Interviewer: The target is a PAS domain-containing protein from Thalassobaculum, with this sequence: MALTDPVFTYPDLDTSSVEYAPDFSTAGVRSWLRAGKMRDVLDFWNDIRQFRRCPELADVDFASVPELANWMILLERPVPGGDCLFRTVGKKIIELSHLDVTGQPLMALPDPEYRRMFQANCDAVTRAAMPLASRYRRMLKGASFDFERLDLPLMLESGRIGGVLVGMHAAGAD

The starting minibinder is: LEEFFRKMYKVALKINFDSKEEKFLLSDFGYLLRDAVVAGNKDLDSIAEKMLKKAKTEKEKKKIRKFLKIFKKELKKFLS

Modelled complex:
Amino acid sequence: MALTDPVFTYPDLDTSSVEYAPDFSTAGVRSWLRAGKMRDVLDFWNDIRQFRRCPELADVDFASVPELANWMILLERPVPGGDCLFRTVGKKIIELSHLDVTGQPLMALPDPEYRRMFQANCDAVTRAAMPLASRYRRMLKGASFDFERLDLPLMLESGRIGGVLVGMHAAGAD
Amino acid sequence: LEEFFRKMYKVALKINFDSKEEKFLLSDFGYLLRDAVVAGNKDLDSIAEKMLKKAKTEKEKKKIRKFLKIFKKELKKFLS
């Protein structure tokens, strides 16, 4: 099998494992989340937004939550209809994936199924302006990880919902 | 306008919207109240009624009524 490079032989996302929270309310999403760190990300986002639909991207200060920031990604879609760009990628996410895509577009993600899910989540969140929570399994460097993920909308200076705050946590990865 | 909404968020904290679920209820309806104020206050009573319907307990409803009373009073002061 000439296609078998052990590093790149299998897809990293198990597409059959993908599960979405059935309730799109913030309270429903919070109760569906199992990981304390993902509940903390949702609480952080909610505390910044106060009486706005969602926080502005500029209001998200990773330095104010340095431990939580290790599990977060900040994305911006600067052009409507364009790709999202990785503005910041948390250290724990880089460690688990062995990949630092900071400054690159979503298209830079190497696994096509994970890239499609990631893009679909960002599209759904920016269209709905509501939290989105999911669970899925990934194969990363030969080990299986059960992820919980939170995608949260952010407003750009223009007033468009073109930013996304992402939280990711794998069971046992603390 | 931002200072008004920051003040009203502090009022909600003083009223003891203290569970995470209560904070999310306030925030989810808070942006609708904000939009209504920006649009000239035309839908405030409708939004208040929807907020009260979503409350689970009579204690939550009492907190919401107290908050809305202060909100309307402070809004009149802000607009005067």

Designer: Every structure here is computed, and whether a mutation helps, harms or maintains binding is a prediction, not a measurement.

Interviewer: What happens when the binder takes Arg6Asp, Leu26Thr and Tyr31Gln?

Designer: That design scores below the starting one, which remains the template. Originally, Leu26 rests against target Phe51 and Tyr31 against target Arg52 and Arg53, while Arg6 has no lasting contact. The mutant cannot be placed reliably. Smaller, polar side chains may cover that loop poorly, but the mutations' effects can't be separated.

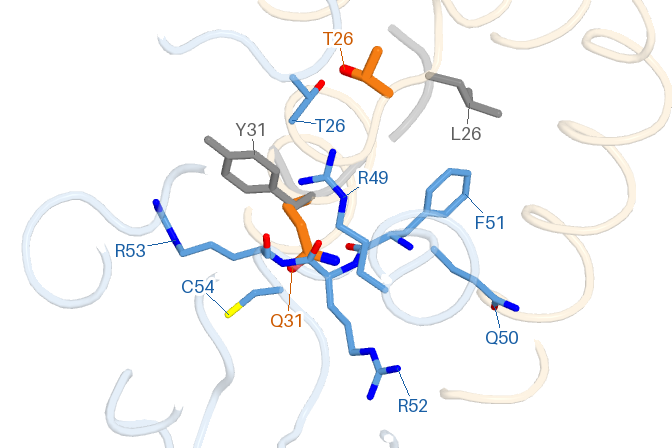
Tyr31Gln and Leu26Thr are overlaid on the earlier pose near target Phe51, Arg52 and Arg53, with old side chains gray, new ones orange and target residues blue. Throughout, dashed lines are the polar contacts of just the one model drawn; a bond that most other predictions lack is treated as absent in the text.

Interviewer: And Tyr31His alone?

Designer: It scores above the template and replaces it. Histidine keeps the second helix against target Arg52 and Arg53. Binder Ser27 trades its hydrogen bond to target Asn46 for one to the target's Gln50 backbone, and the backbone of binder Lys23 picks up Asn46. The smaller ring may let the helix settle more comfortably.

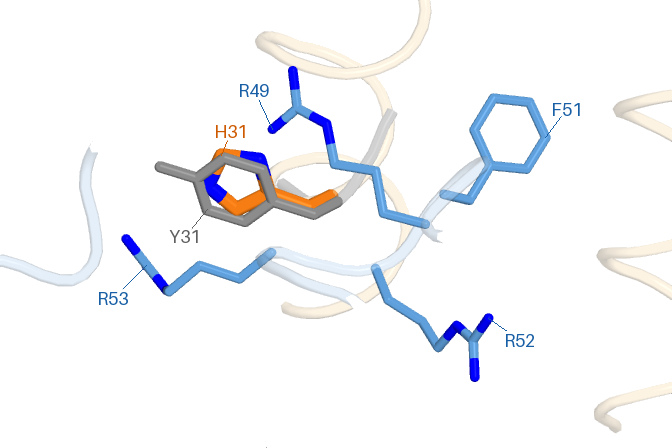
Tyr31His is shown with target Arg49, Phe51, Arg52 and Arg53.

Interviewer: How does Gly30Met fare?

Designer: Far below the template. Gly30, in the second helix, only grazes target Phe51, and with methionine no dependable complex emerges. Perhaps this arrangement leaves little room for a long side chain.

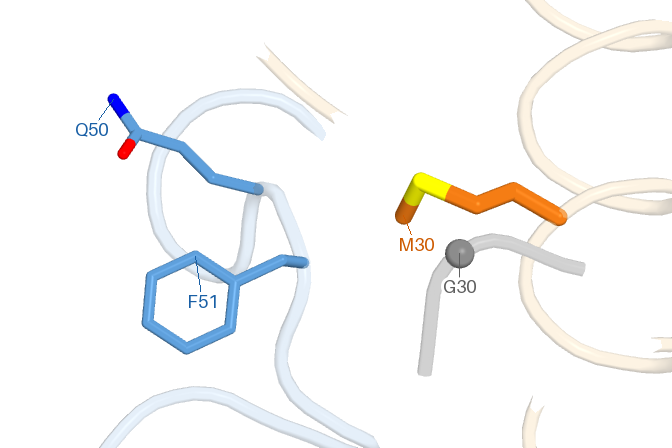
Gly30Met is shown beside target Gln50 and Phe51.

Interviewer: Suppose Gly30Met comes with Glu21Asp and Lys76Glu.

Designer: The design again scores far below the template, its placement uncertain. Neither Glu21 nor Lys76 had a steady hold on the target, and changing them does not offset the methionine.

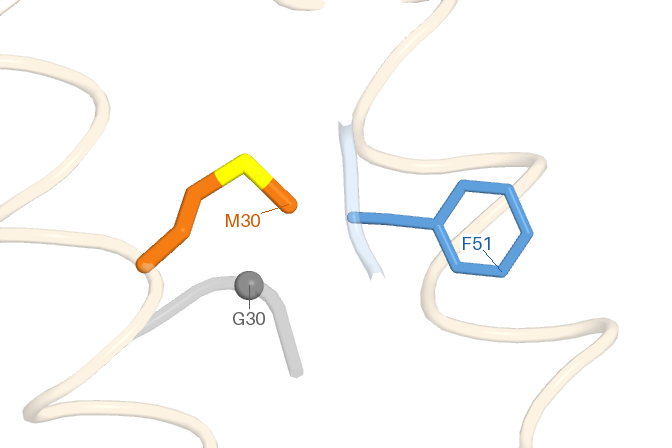
Gly30Met is shown with target Phe51.

Interviewer: What about Phe24Ala?

Designer: That scores below the template. In the second helix, Phe24 lies across target Thr26, Arg30, Leu42, Asp43 and Asn46. Alanine holds none of them, and the binder shifts: its Lys20 leaves target Arg30 and Asp43, while its Glu2 reaches target Arg53. The ring seems to anchor this particular pose.

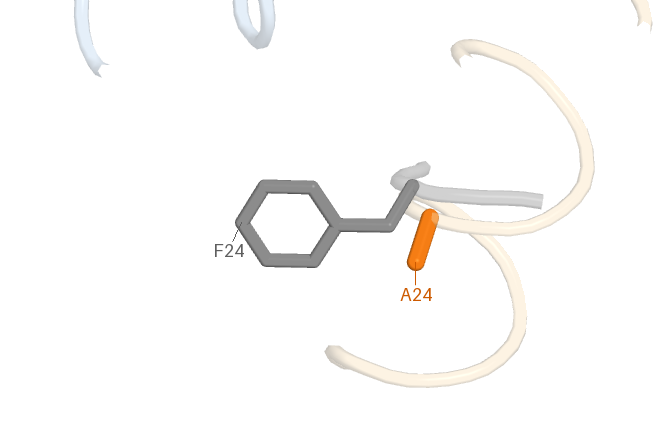
Phe24Ala is shown with the old binder overlaid on the new pose and no target residue near enough to draw.

Interviewer: Take Arg6Lys, Glu21Asp and Arg34Val together.

Designer: They score far below the template, with no trustworthy pose. Of the replaced residues, only Arg34 had steady contact, lying against target Arg52. That makes valine a suspect, though this design doesn't isolate it.

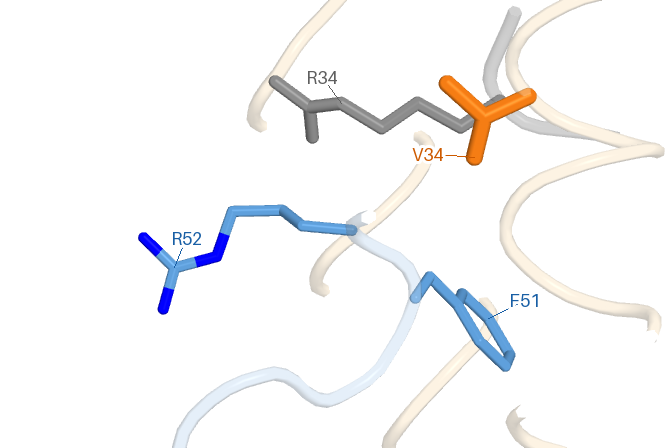
Arg34Val is shown near target Phe51 and Arg52.

Interviewer: And Phe24Arg, Gly30Ala and His31Tyr?

Designer: Far below the template, and the docking is unresolved. Arginine replaces the ring with a positive charge near target Arg30, alanine adds bulk by target Phe51, and tyrosine undoes the earlier gain beside target Arg52 and Arg53. Any could contribute.

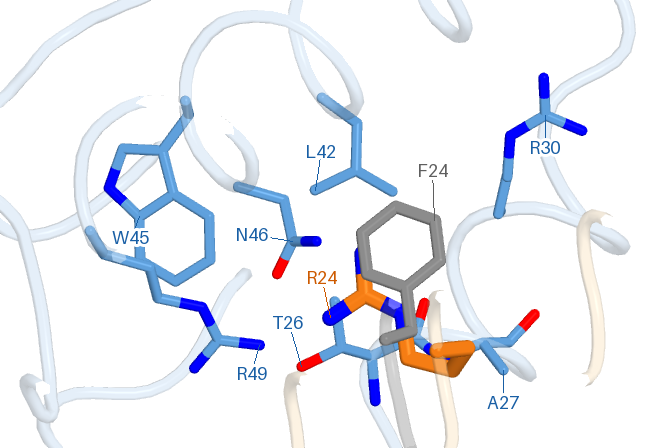
Phe24Arg is overlaid on the earlier pose among target Thr26, Arg30, Leu42 and Asn46.

Interviewer: What of Phe5Val, Phe24Tyr and Leu26Ile?

Designer: This combination scores far below the template and yields no convincing complex. Phe5 and Leu26 both met target Phe51, and their replacements branch close to the backbone, which may spoil that fit. Tyrosine also adds a hydroxyl where Phe24 lay against the target's helices.

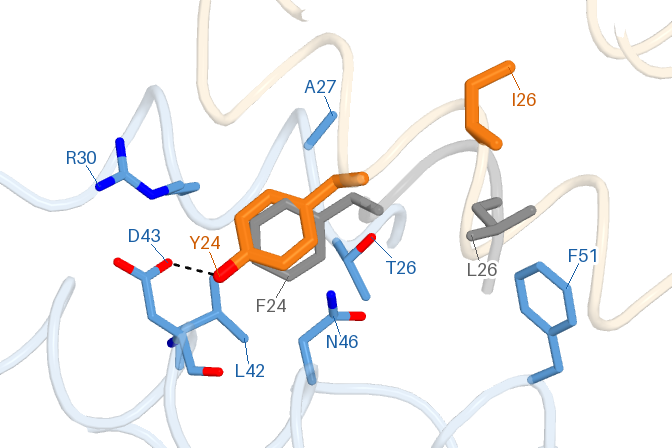
Phe24Tyr and Leu26Ile are shown with target Thr26, Arg30, Asn46 and Phe51.

Interviewer: What does Arg34Val do by itself?

Designer: It scores far below the template, again without a reliable pose. Valine may be too short to replace the contact with target Arg52 here. This mutation alone could account for the earlier result with Arg6Lys and Glu21Asp.

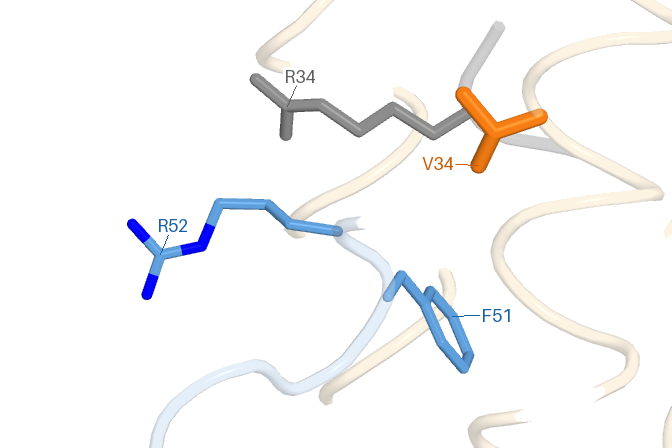
Arg34Val appears alongside target Phe51 and Arg52.

Interviewer: How about Arg6Lys, Glu21Asp and Phe24Ala?

Designer: That scores above the template, and all three carry forward. Asp21 forms a salt bridge with target Arg30, which Glu21 did not. Ala24 sits against target Thr26 and Ala27, binder Asp28 gains a hydrogen bond to the target's Thr26 backbone, and binder Ser27 regains target Asn46. Lys6 stays unengaged. Since Phe24Ala alone hurt, I infer that a small side chain works here when a neighbouring salt bridge secures the helix.

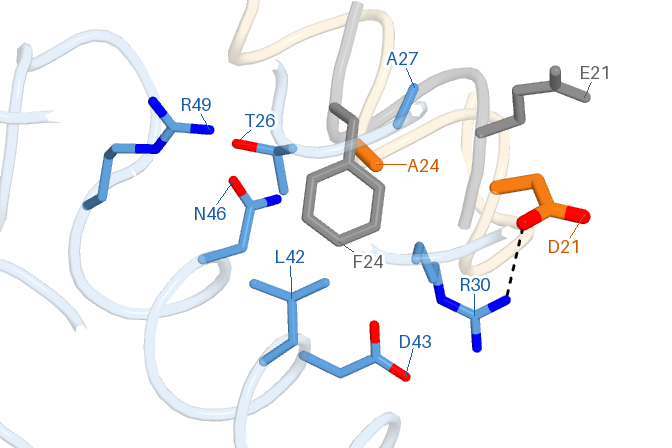
Phe24Ala and Glu21Asp are shown with target Thr26, Ala27, Arg30 and Asn46.

Interviewer: And Arg34Val on this template?

Designer: It scores far below. Position 34 gives up target Arg52 and leans on target Phe51 instead, while binder Phe5 loses that ring. The new hydrophobic contact apparently doesn't repay those losses.

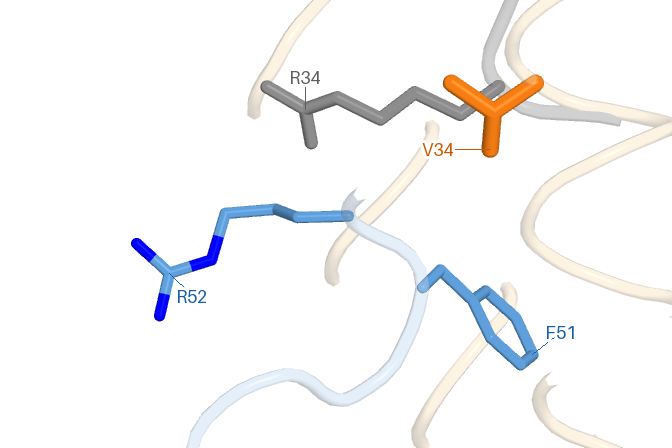
Arg34Val is drawn with target Phe51 and Arg52.

Interviewer: What comes of Ser27Gln with His31Tyr?

Designer: A design scoring far below the template. Ser27 hydrogen-bonded to target Asn46 and the Gln50 backbone; glutamine bonds to the target backbone at Asn46 and Phe51. Tyr31 retains target Arg52 and Arg53, but binder Phe5 loses target Phe51. The contacts don't explain so large a drop, though both larger side chains might crowd the loop.

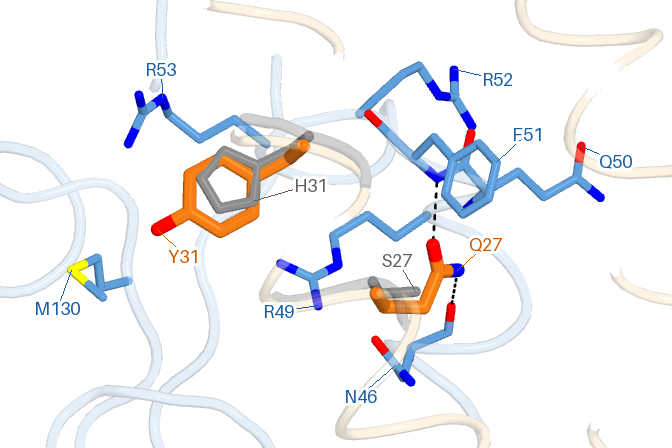
Ser27Gln and His31Tyr are shown with target Asn46, Gln50, Phe51, Arg52 and Arg53.

Interviewer: And Gly30Met in the current background?

Designer: Here it scores above the template and is kept. Methionine lies against target Phe51, which glycine merely brushed, as binder Phe5 and Leu26 let go. Binder His31 and Arg34 gain hydrogen bonds to the target backbone at Arg52 and Phe51, respectively. The mutations adopted since methionine was last tried may have made room for it.

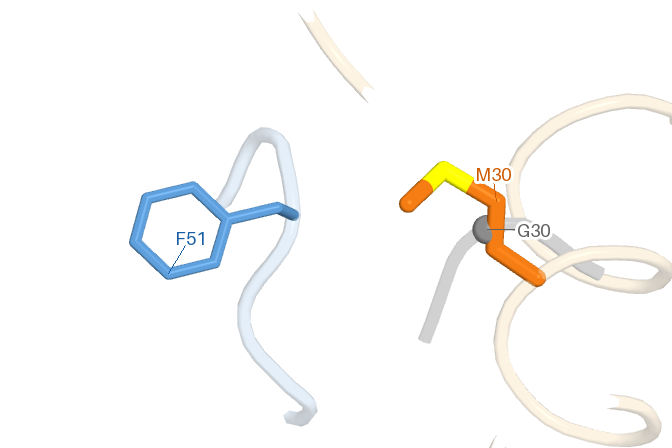
Gly30Met is drawn next to target Phe51.

Interviewer: How do Asp21Glu, Ala24Tyr and Leu25Ser do?

Designer: They score far below the template, and no pose is credible. Asp21 paired with target Arg30, Ala24 met target Thr26 and Ala27, and Leu25 touched that same alanine. Lengthening the acid, adding a ring and removing a hydrophobic side chain may jointly disrupt this close fit.

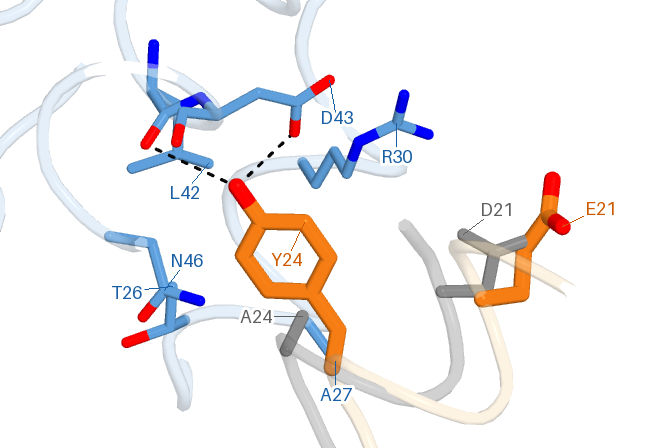
Ala24Tyr and Asp21Glu are shown near target Thr26, Ala27 and Arg30.

Interviewer: What about Glu2Arg, Ala24Ile and His31Leu?

Designer: Also far below the template, with the binding mode unclear. Glu2 hardly reached target Phe51. Isoleucine may crowd target Thr26 and Ala27, and leucine's side chain cannot supply histidine's hydrogen bond to the target's Arg52 backbone. Blame can't be assigned individually.

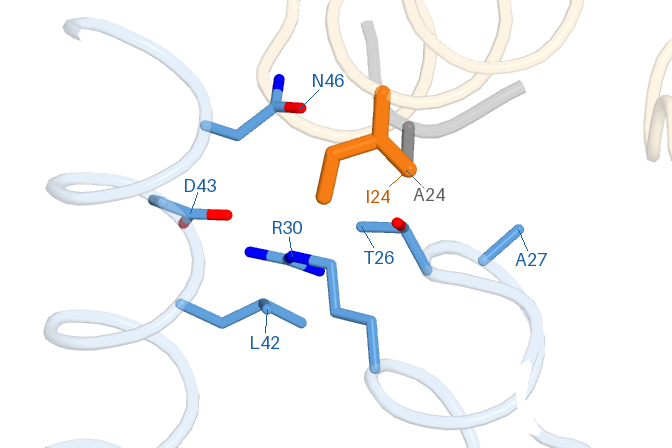
Ala24Ile is shown among target Thr26, Ala27, Arg30 and Asn46.

Interviewer: Suppose the binder takes Arg34Val and Met51Lys.

Designer: That scores below the template. Valine removes a positive charge near target Arg53, but also the hydrogen bond to the target's Phe51 backbone. Binder position 51, in the third helix, has no steady target contact either way. Elsewhere, binder Lys20 loses its packing against target Asp43, and binder Lys54 its bond to target Ser25.

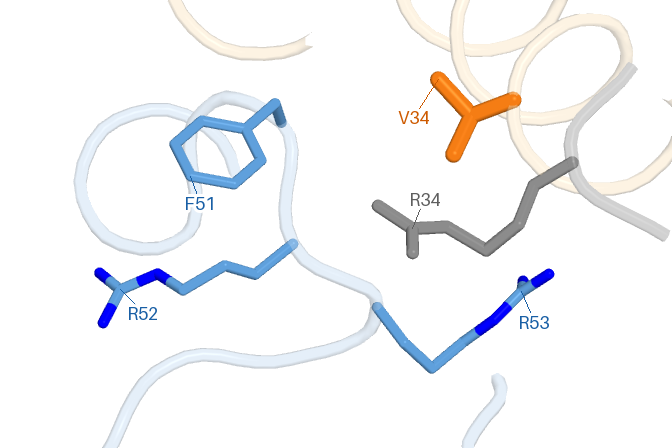
Arg34Val is shown with target Phe51, Arg52 and Arg53.

Interviewer: And Arg34Val with Lys77Glu?

Designer: This pair scores above the template and becomes the new one. Val34 only skims target Arg53, and position 77, in the fourth helix, stays out of contact. The first helix engages differently: binder Tyr9 reaches target Arg52, Ala12 meets target Phe51, and Leu13 meets target Gln50, while binder Lys6 and Met30 release Phe51. Both mutations reduce positive charge, which may suit this arginine-rich site. But every other design with Val34 scores below its template, so neither mutation earns the credit alone.

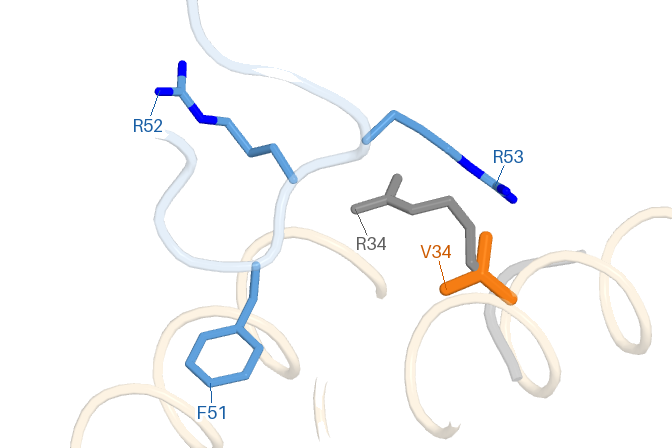
Arg34Val is drawn beside target Phe51, Arg52 and Arg53.

Interviewer: What happens with Lys20Tyr, Asp21Thr and Asp35Glu?

Designer: The design scores far below the template. Tyr20 still touches target Asp43 but loses lysine's salt bridge to target Asp47. Thr21 offers target Arg30 a hydrogen bond instead of a salt bridge, and Glu35 drops aspartate's pairing with target Arg53. Losing these charge pairs along the second helix probably explains the fall.

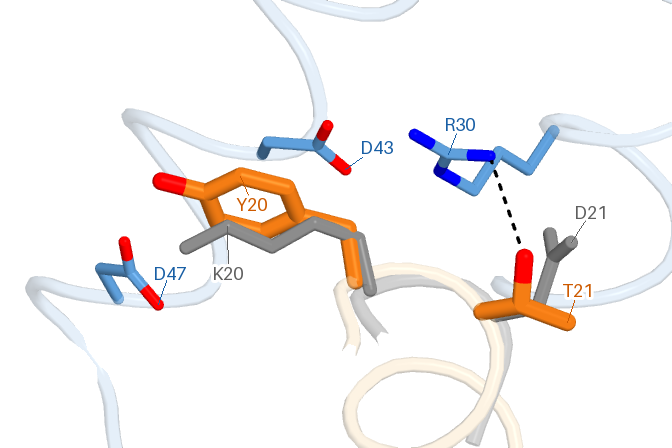
Lys20Tyr and Asp21Thr are shown with target Arg30, Asp43 and Asp47.

Interviewer: Which design is best overall?

Designer: The one carrying Arg6Lys, Glu21Asp, Phe24Ala, Gly30Met, Tyr31His, Arg34Val and Lys77Glu. It scores far above the start, with a confidently predicted interface: LEEFFKKMYKVALKINFDSKDEKALLSDFMHLLVDAVVAGNKDLDSIAEKMLKKAKTEKEKKKIRKFLKIFKKELKEFLS

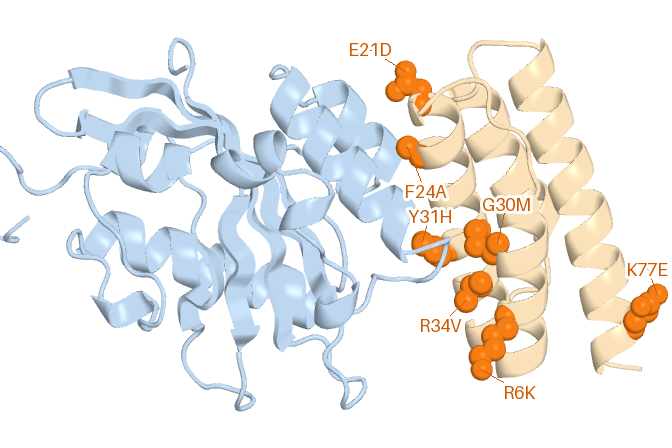
The final complex is shown with the target pale blue, the binder pale orange and side chains differing from the start as orange spheres.

Interviewer: What does this target want from a binder?

Designer: The predictions favor a largely hydrophobic cradle for target Phe51, built from binder Tyr9, Ala12, Leu13, Phe17 and Leu26. Along the second helix they favor matched charges: Lys20 and Lys23 for target Asp47, Asp21 for target Arg30, and Asp35 for target Arg53.

They also favor compact hydrogen-bonding side chains, with binder Ser27 at target Asn46, Asp28 at target Thr26 and Ala27, and His31 at the backbone of target Phe51 and Arg52. Once binder Asp21 is present, alanine suits position 24.

They argue against combinations that break those salt bridges, restore bulk at binder position 24, or enlarge positions 27 and 31. Binder Ala24, Met30 and Val34 each help only in certain company, so none should be transplanted without its context.